The target was a TIGR02444 family protein from Alphaproteobacteria.

Target sequence: MMAEKKLWSFAVTIYQRDGVAPACLDLQEQCQIDVPLMLCAVFACLEGKDISDADLTQLHNLASPWQGDIVQSLRRIRTQLKTGPHPAPNAVTEDLRNKIKAAELTAEKIQLEMMQAWANRLAAIDIVDDLPALPAIIDIINRIVAASSKAKITQIQHDHIRLIADAACQIKDHKTEIIQP

Starting minibinder sequence: SEEMSESQEEEMFELFFNSLDIYREMKKEGVSEEDLKAFRELVSELASNGDYEGMREAIREFEKYL

Structure prediction before any mutation:
Amino acid sequence: MMAEKKLWSFAVTIYQRDGVAPACLDLQEQCQIDVPLMLCAVFACLEGKDISDADLTQLHNLASPWQGDIVQSLRRIRTQLKTGPHPAPNAVTEDLRNKIKAAELTAEKIQLEMMQAWANRLAAIDIVDDLPALPAIIDIINRIVAASSKAKITQIQHDHIRLIADAACQIKDHKTEIIQP
Amino acid sequence: SEEMSESQEEEMFELFFNSLDIYREMKKEGVSEEDLKAFRELVSELASNGDYEGMREAIREFEKYL
Repeated sequence: MMAEKKLWSFAVTIYQRDGVAPACLDLQEQCQIDVPLMLCAVFACLEGKDISDADLTQLHNLASPWQGDIVQSLRRIRTQLKTGPHPAPNAVTEDLRNKIKAAELTAEKIQLEMMQAWANRLAAIDIVDDLPALPAIIDIINRIVAASSKAKITQIQHDHIRLIADAACQIKDHKTEIIQP
Repeated sequence: SEEMSESQEEEMFELFFNSLDIYREMKKEGVSEEDLKAFRELVSELASNGDYEGMREAIREFEKYL
């Protein structure tokens, strides 16, 4: 029985890697990257999945309504409750605000579970055509950036993409190594 | 073979989304590049050290953007 690897565990693990968090923040703001979506595509690539441009479009189409309609709505309510409308803010409405924060986190977990299911449904790449992980990871991120960014990215973004890809490959290498006693 | 505990993963997961949200709001509000850089460096340091309490406290400092 094949054990299911978790996207959210991968996402938080890679975010801890040196320089990855700042690189993600830069790509988000300079290239309009959906960071959880990008990391999902990287995760799928590390899992040996064949990812076409149509598959990436499907991922975007799957994620956008949940993100836009549910996650963003909960965030908007949480943000509004900081200042109003009346009777907010007070102690009772701050308790409500905390419950909304918890719901928002749950919605984000559901988002990653949907993305995990997308990754799981992808076909595996042919063993004969197996490619080195680093170039494949750089390629998948570049394809996502090209779809999202309207301007040419700078050397700074190229360096951040490489840094994320290097980190992803290091995580894969550790998971495929013989487990130490 | 060594993995974060489930509790640590939950805390890091929460902080992962919060850092993305705060940075987005800082950019939208036109926060100075100096402060943006300070935030990026702080998140990087806290994430690398696994300092969840430090990151949570840093997020509270920037709570006005959440």

Every structure and every verdict on binding here came from computation, not from experiment.

Trial 1 made the binder substitutions E9K and A47N, and the design scored far below the start. E9 had rested against target W8 and hydrogen-bonded to target S9, whereas the lysine only grazed target V12. N47 pressed against target Y15, which the alanine had just brushed, and binder F13 lost target L105 and E108. Either substitution could have been responsible.

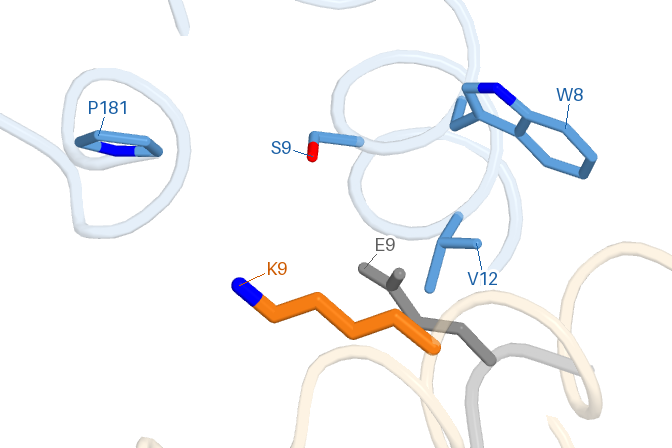
Binder E9K near target W8, S9 and V12, with the old side chain gray, the new one orange and target residues blue. Each close-up shows one of several predicted models, with close polar atoms joined by dashes; the discussion ignores those that don't recur across predictions.

Trial 2 paired M4P with E63D and scored about level with the start, which remained the running best. The proline gave up the methionine's contacts with target V12 and Q16, and the shorter aspartate lost a salt bridge to target K101. Those contacts were perhaps dispensable, or offset by new ones such as binder F17 with target L105.

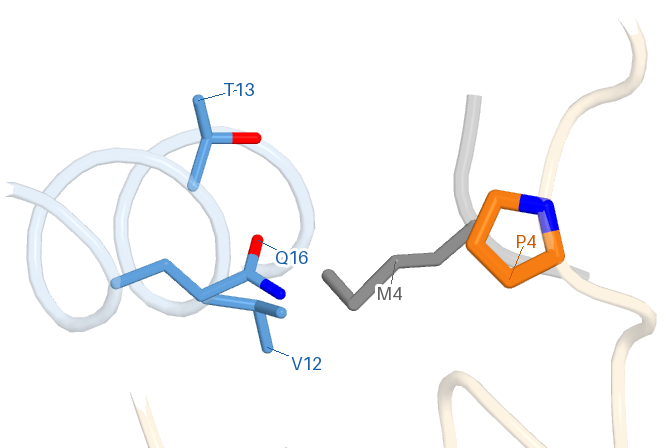
Binder M4P near target V12, T13 and Q16.

In trial 3, E10L and A47S were predicted to bind much more weakly than the running best. The leucine lay against target K109 but could not keep the glutamate's salt bridge to it, and contact with target W8 disappeared. S47 gained a hydrogen bond to the backbone of target Y15, apparently too little to compensate.

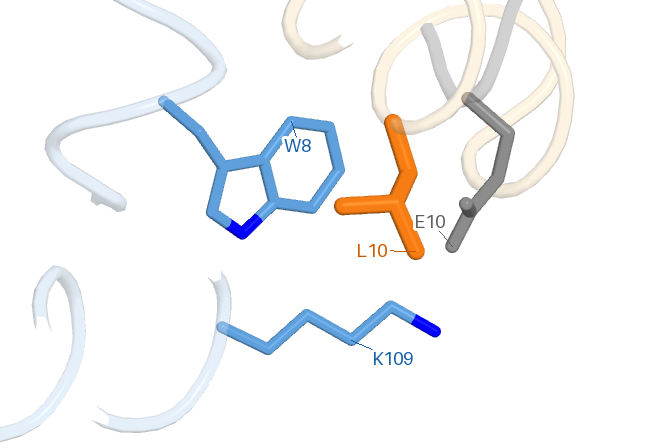
Binder E10L near target W8 and K109.

Trial 4, with E9M and F16N, badly underperformed the running best in silico. The F16 ring had nestled among target Y15, V35, P36 and L39, while the small, polar asparagine reached only Y15. Leaving that hydrophobic patch uncovered was a plausible cost, although M9 also traded target W8 and S9 for V12.

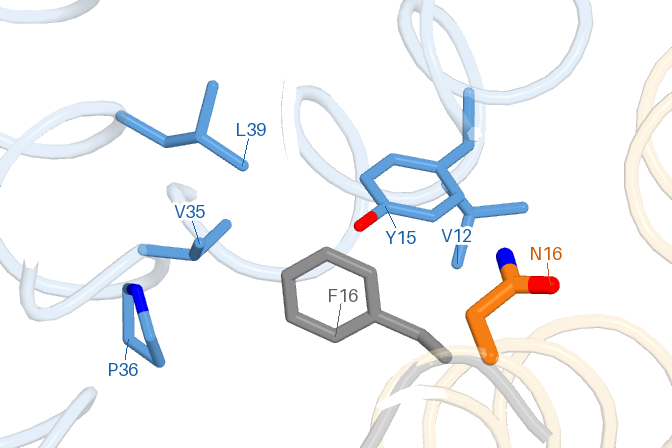
Binder F16N near target Y15, V35, P36 and L39.

Trial 5 combined M4P with N18E and scored above the running best, so both were carried forward. P4 again had no lasting target contact. E18 came lightly against target K101, where the asparagine had made no contact, and binder E14 formed a salt bridge to that lysine as binder E63 lost its own. Extra negative charge near K101 may have helped, but N18E was never tested alone.

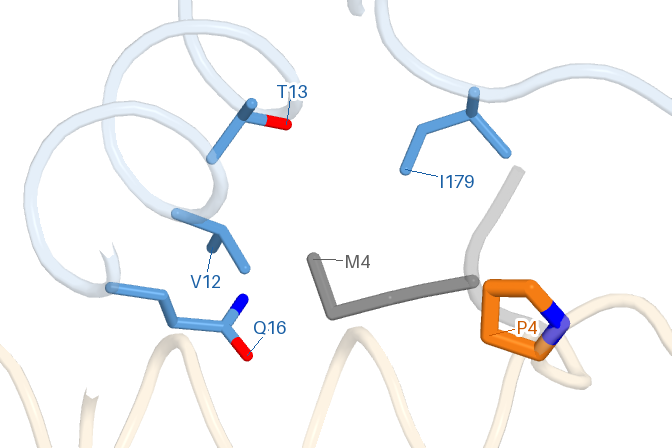
Binder M4P near target V12, Q16 and I179.

With F17W and E18A, trial 6 scored below the new running best. The larger tryptophan kept target P36 and E108 but exchanged L112 for Q111, while binder F13 lost target L105 and K109. The alanine no longer reached target K101, and binder E14's bridge to it vanished too. Both a poorer aromatic fit and the missing charge may have mattered.

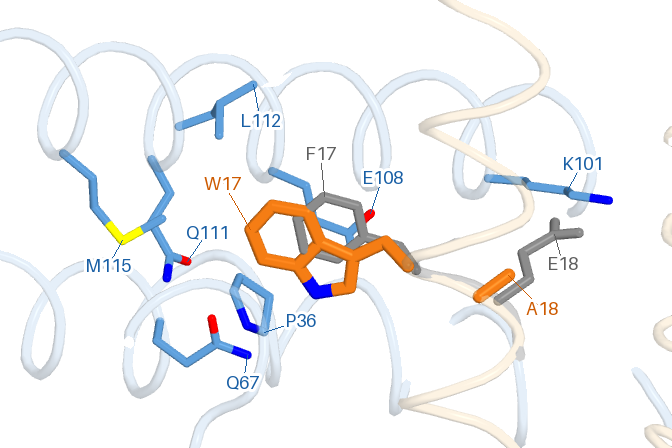
Binder F17W and E18A near target P36, K101, E108, Q111 and L112.

Trial 7 introduced E3R and E14I, leaving predicted binding about unchanged. Neither residue at binder position 3 engaged the target. The isoleucine gave up the salt bridge to target K101 and spread from L105 onto E108, K109 and L112 as the binder shifted position. Broader packing may have balanced the lost charge pair, and the running best stood.

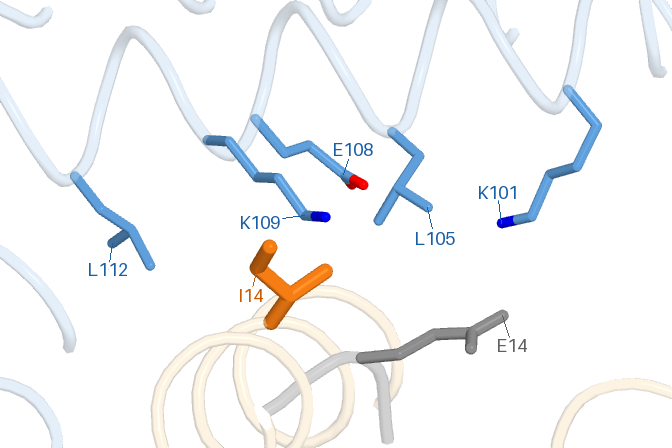
Binder E14I near target K101, L105, E108, K109 and L112.

E10G and L20Q, in trial 8, scored far below the running best. No reliable binding arrangement emerged, so the new contacts could not be read. E10 had engaged target W8 and K109, and L20 had sat against target Q28, V35 and P36. Glycine removes a side chain and tends to loosen helices, and glutamine suits a nonpolar patch poorly, so either was a possible cause.

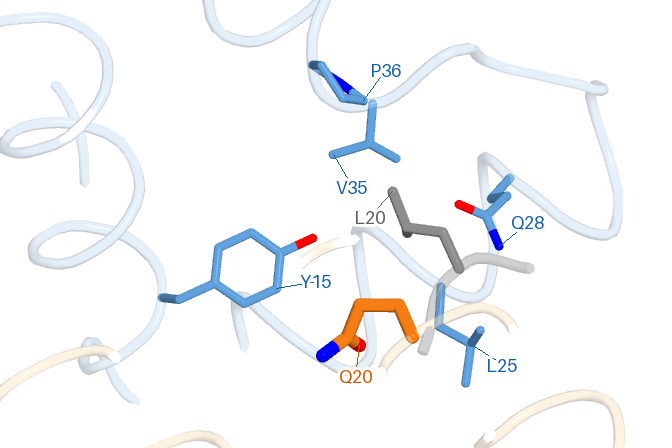
Binder L20Q near target Q28, V35 and P36.

Trial 9 tested E9S and F16Y, and predicted binding was much weaker. The tyrosine kept target Y15 but left V35, P36 and L39 for V12 and Q16, and the binder moved on the surface. As with asparagine, a polar group may have been unwelcome in that patch. The new serine, however, also lost the glutamate's contacts with target W8 and S9.

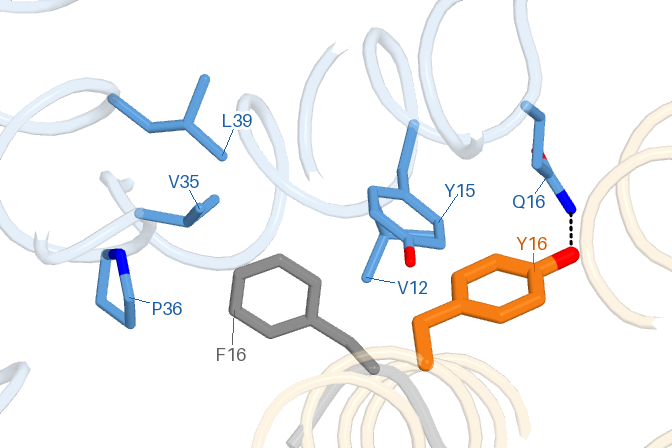
Binder F16Y near target V12, Y15, Q16, V35, P36 and L39.

In trial 10, R24K with L66H underperformed the running best in silico by a wide margin. The lysine lost the arginine's hydrogen bond to target Q28 and only skimmed Q28 and E29. At the binder's C-terminus, the histidine met target R78 and made a backbone hydrogen bond to target R97, replacing a faint contact with K82. These changes did not readily explain so large a drop.

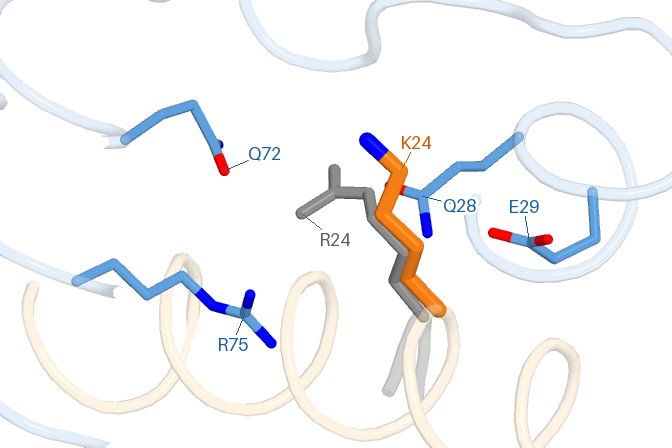
Binder R24K near target Q28, E29 and R75.

Trial 11 brought E10I and F17M, which scored below the running best. The isoleucine retained target W8 and K109 but not the salt bridge. The flexible methionine held only target P36, letting go of E108 and L112. Both replacements tried for F17 had thus lost L112, suggesting that phenylalanine fitted best, though each came with another substitution.

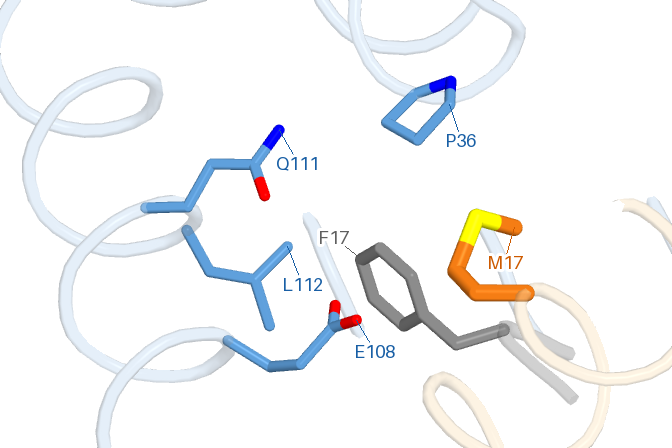
Binder F17M near target P36, E108 and L112.

Much weaker binding was predicted for L20K and K27S in trial 12. K20 lay against target Y15, abandoning the leucine's contacts with Q28, V35 and P36 and its backbone hydrogen bond to Q28. S27 lost the lysine's contact with target E29. Like glutamine before it, lysine at binder position 20 was probably too polar for the site.

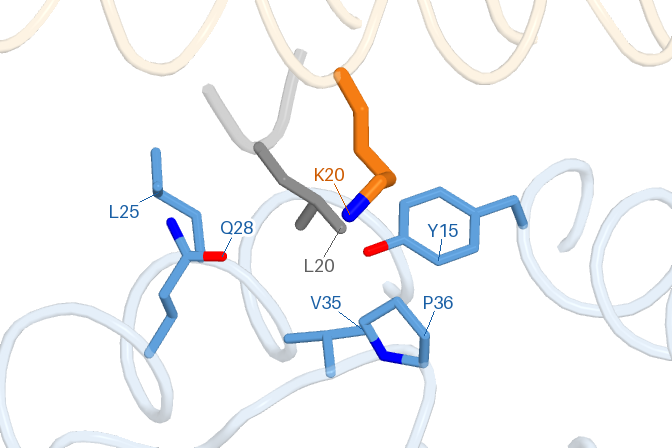
Binder L20K near target Y15, Q28, V35 and P36.

Trial 13, with E3P and R24G, roughly matched the running best in silico and was not kept. P3 stayed clear of the target, and the glycine lost the hydrogen bond to target Q28. That bond therefore seemed expendable, which cast some suspicion on L66H in trial 10.

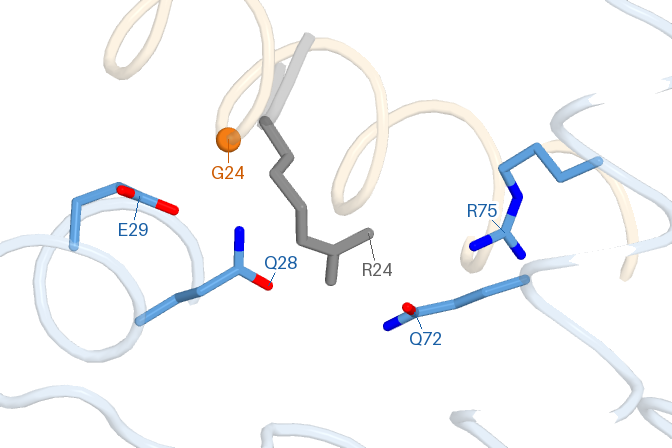
Binder R24G near target Q28 and E29.

Trial 14 joined E3P to S44G and outperformed the running best in silico, taking its place. P3 again made no lasting contact. The serine had rested against target P22, whereas the glycine only brushed A21 and P22, and binder R40 gained contact with target L25. Removing the side chain may have let the binder's second helix settle better, though a contribution from E3P could not be excluded.

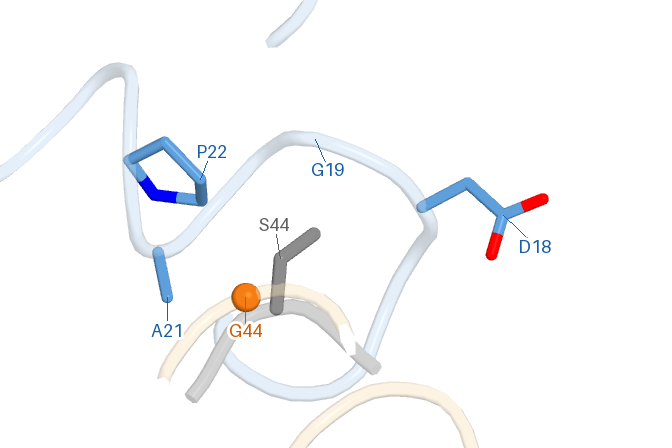
Binder S44G near target A21 and P22.

In trial 15, E9K and Y23H scored about the same as the running best and were set aside. The histidine preserved the tyrosine's contacts with target L25 and E29, while the lysine lost the hydrogen bond to target S9. Since E9K was tolerated here, A47N became the likelier cause of the drop in trial 1, although the surrounding sequence differed.

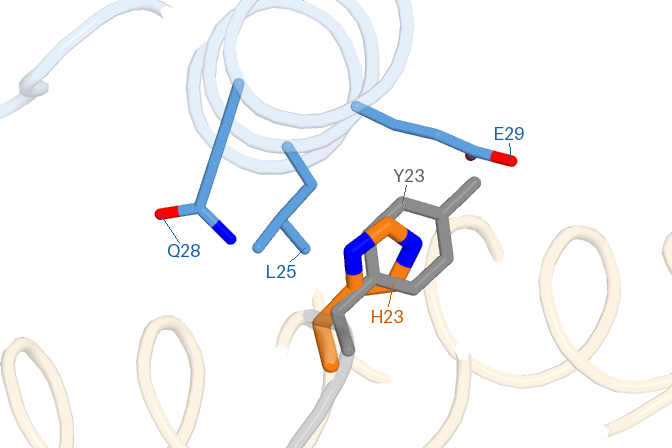
Binder Y23H near target L25, Q28 and E29.

Y23H and E63D, in trial 16, also made little difference to predicted binding and were not adopted. H23 again lay against target L25 and E29. The aspartate kept the salt bridge that E63 by then made with target K82, adding a backbone hydrogen bond. Both substitutions seemed to preserve what their positions supplied.

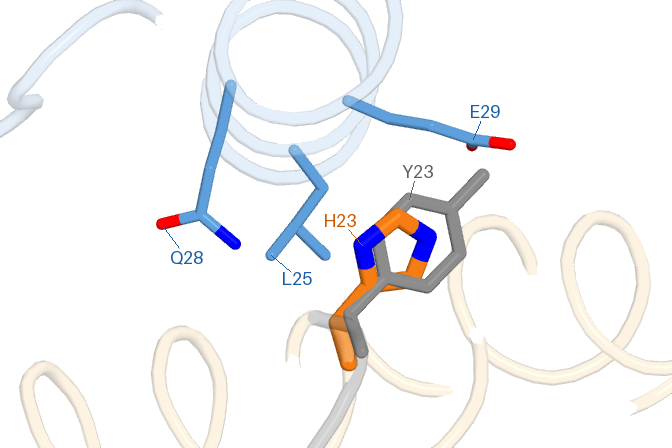
Binder Y23H beside target L25, Q28 and E29.

Trial 17 installed E14W and G44F and scored far below the running best. The complex could not be modelled with confidence, leaving the cause uncertain. Tryptophan removed the charge that had paired with target K101, but isoleucine had done so without an overall penalty. Bulk was a likelier problem, either there or where the glycine had lain beside target A21 and P22.

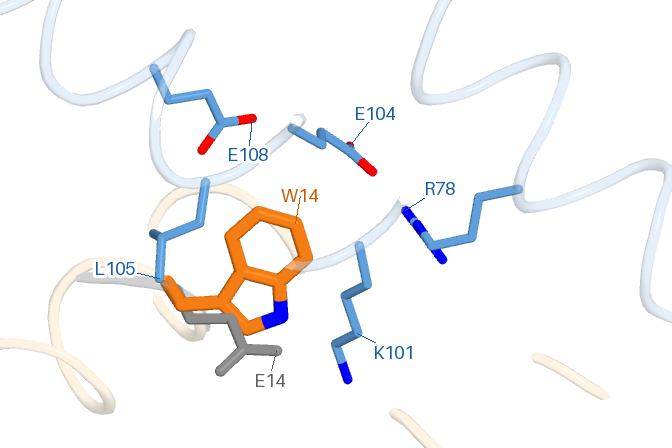
Binder E14W near target K101, L105 and E108.

The best design overall came from trial 14. It carried E3P, M4P, N18E and S44G, and was predicted to bind more tightly than the start, with a confidently modelled interface.

Final sequence: SEPPSESQEEEMFELFFESLDIYREMKKEGVSEEDLKAFRELVGELASNGDYEGMREAIREFEKYL

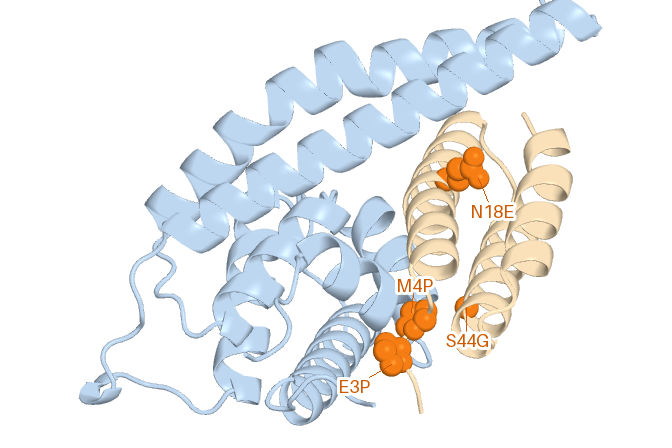
The final complex, with the target pale blue, the binder pale orange and side chains that differ from the start as orange spheres.

Because substitutions came in pairs, the lessons are inferences. The predictions favored a hydrophobic face on the binder's first helix: F13 against target W8, V12, L105 and L112, F16 against target Y15, V35, P36 and L39, F17 against target P36 and L112, and L20 against target V35 and P36. Every design that replaced F16, F17 or L20 scored lower, while F13 was never varied.

Around that core, the predictions favored acidic binder residues facing target lysines: E10 with K109, E14 and E18 with K101, and glutamate or aspartate at position 63 with K82. Isoleucine was also tolerated at binder position 14, and positions 3, 4, 9, 23 and 24 accepted some change. On the second helix, small residues were favored, with glycine at 44 near target P22 and alanine at 47 near target Y15. The predictions argued against polar side chains at binder positions 16 and 20, removing the charge at 10, resizing the ring at 17, and adding bulk to the second helix where it meets the target.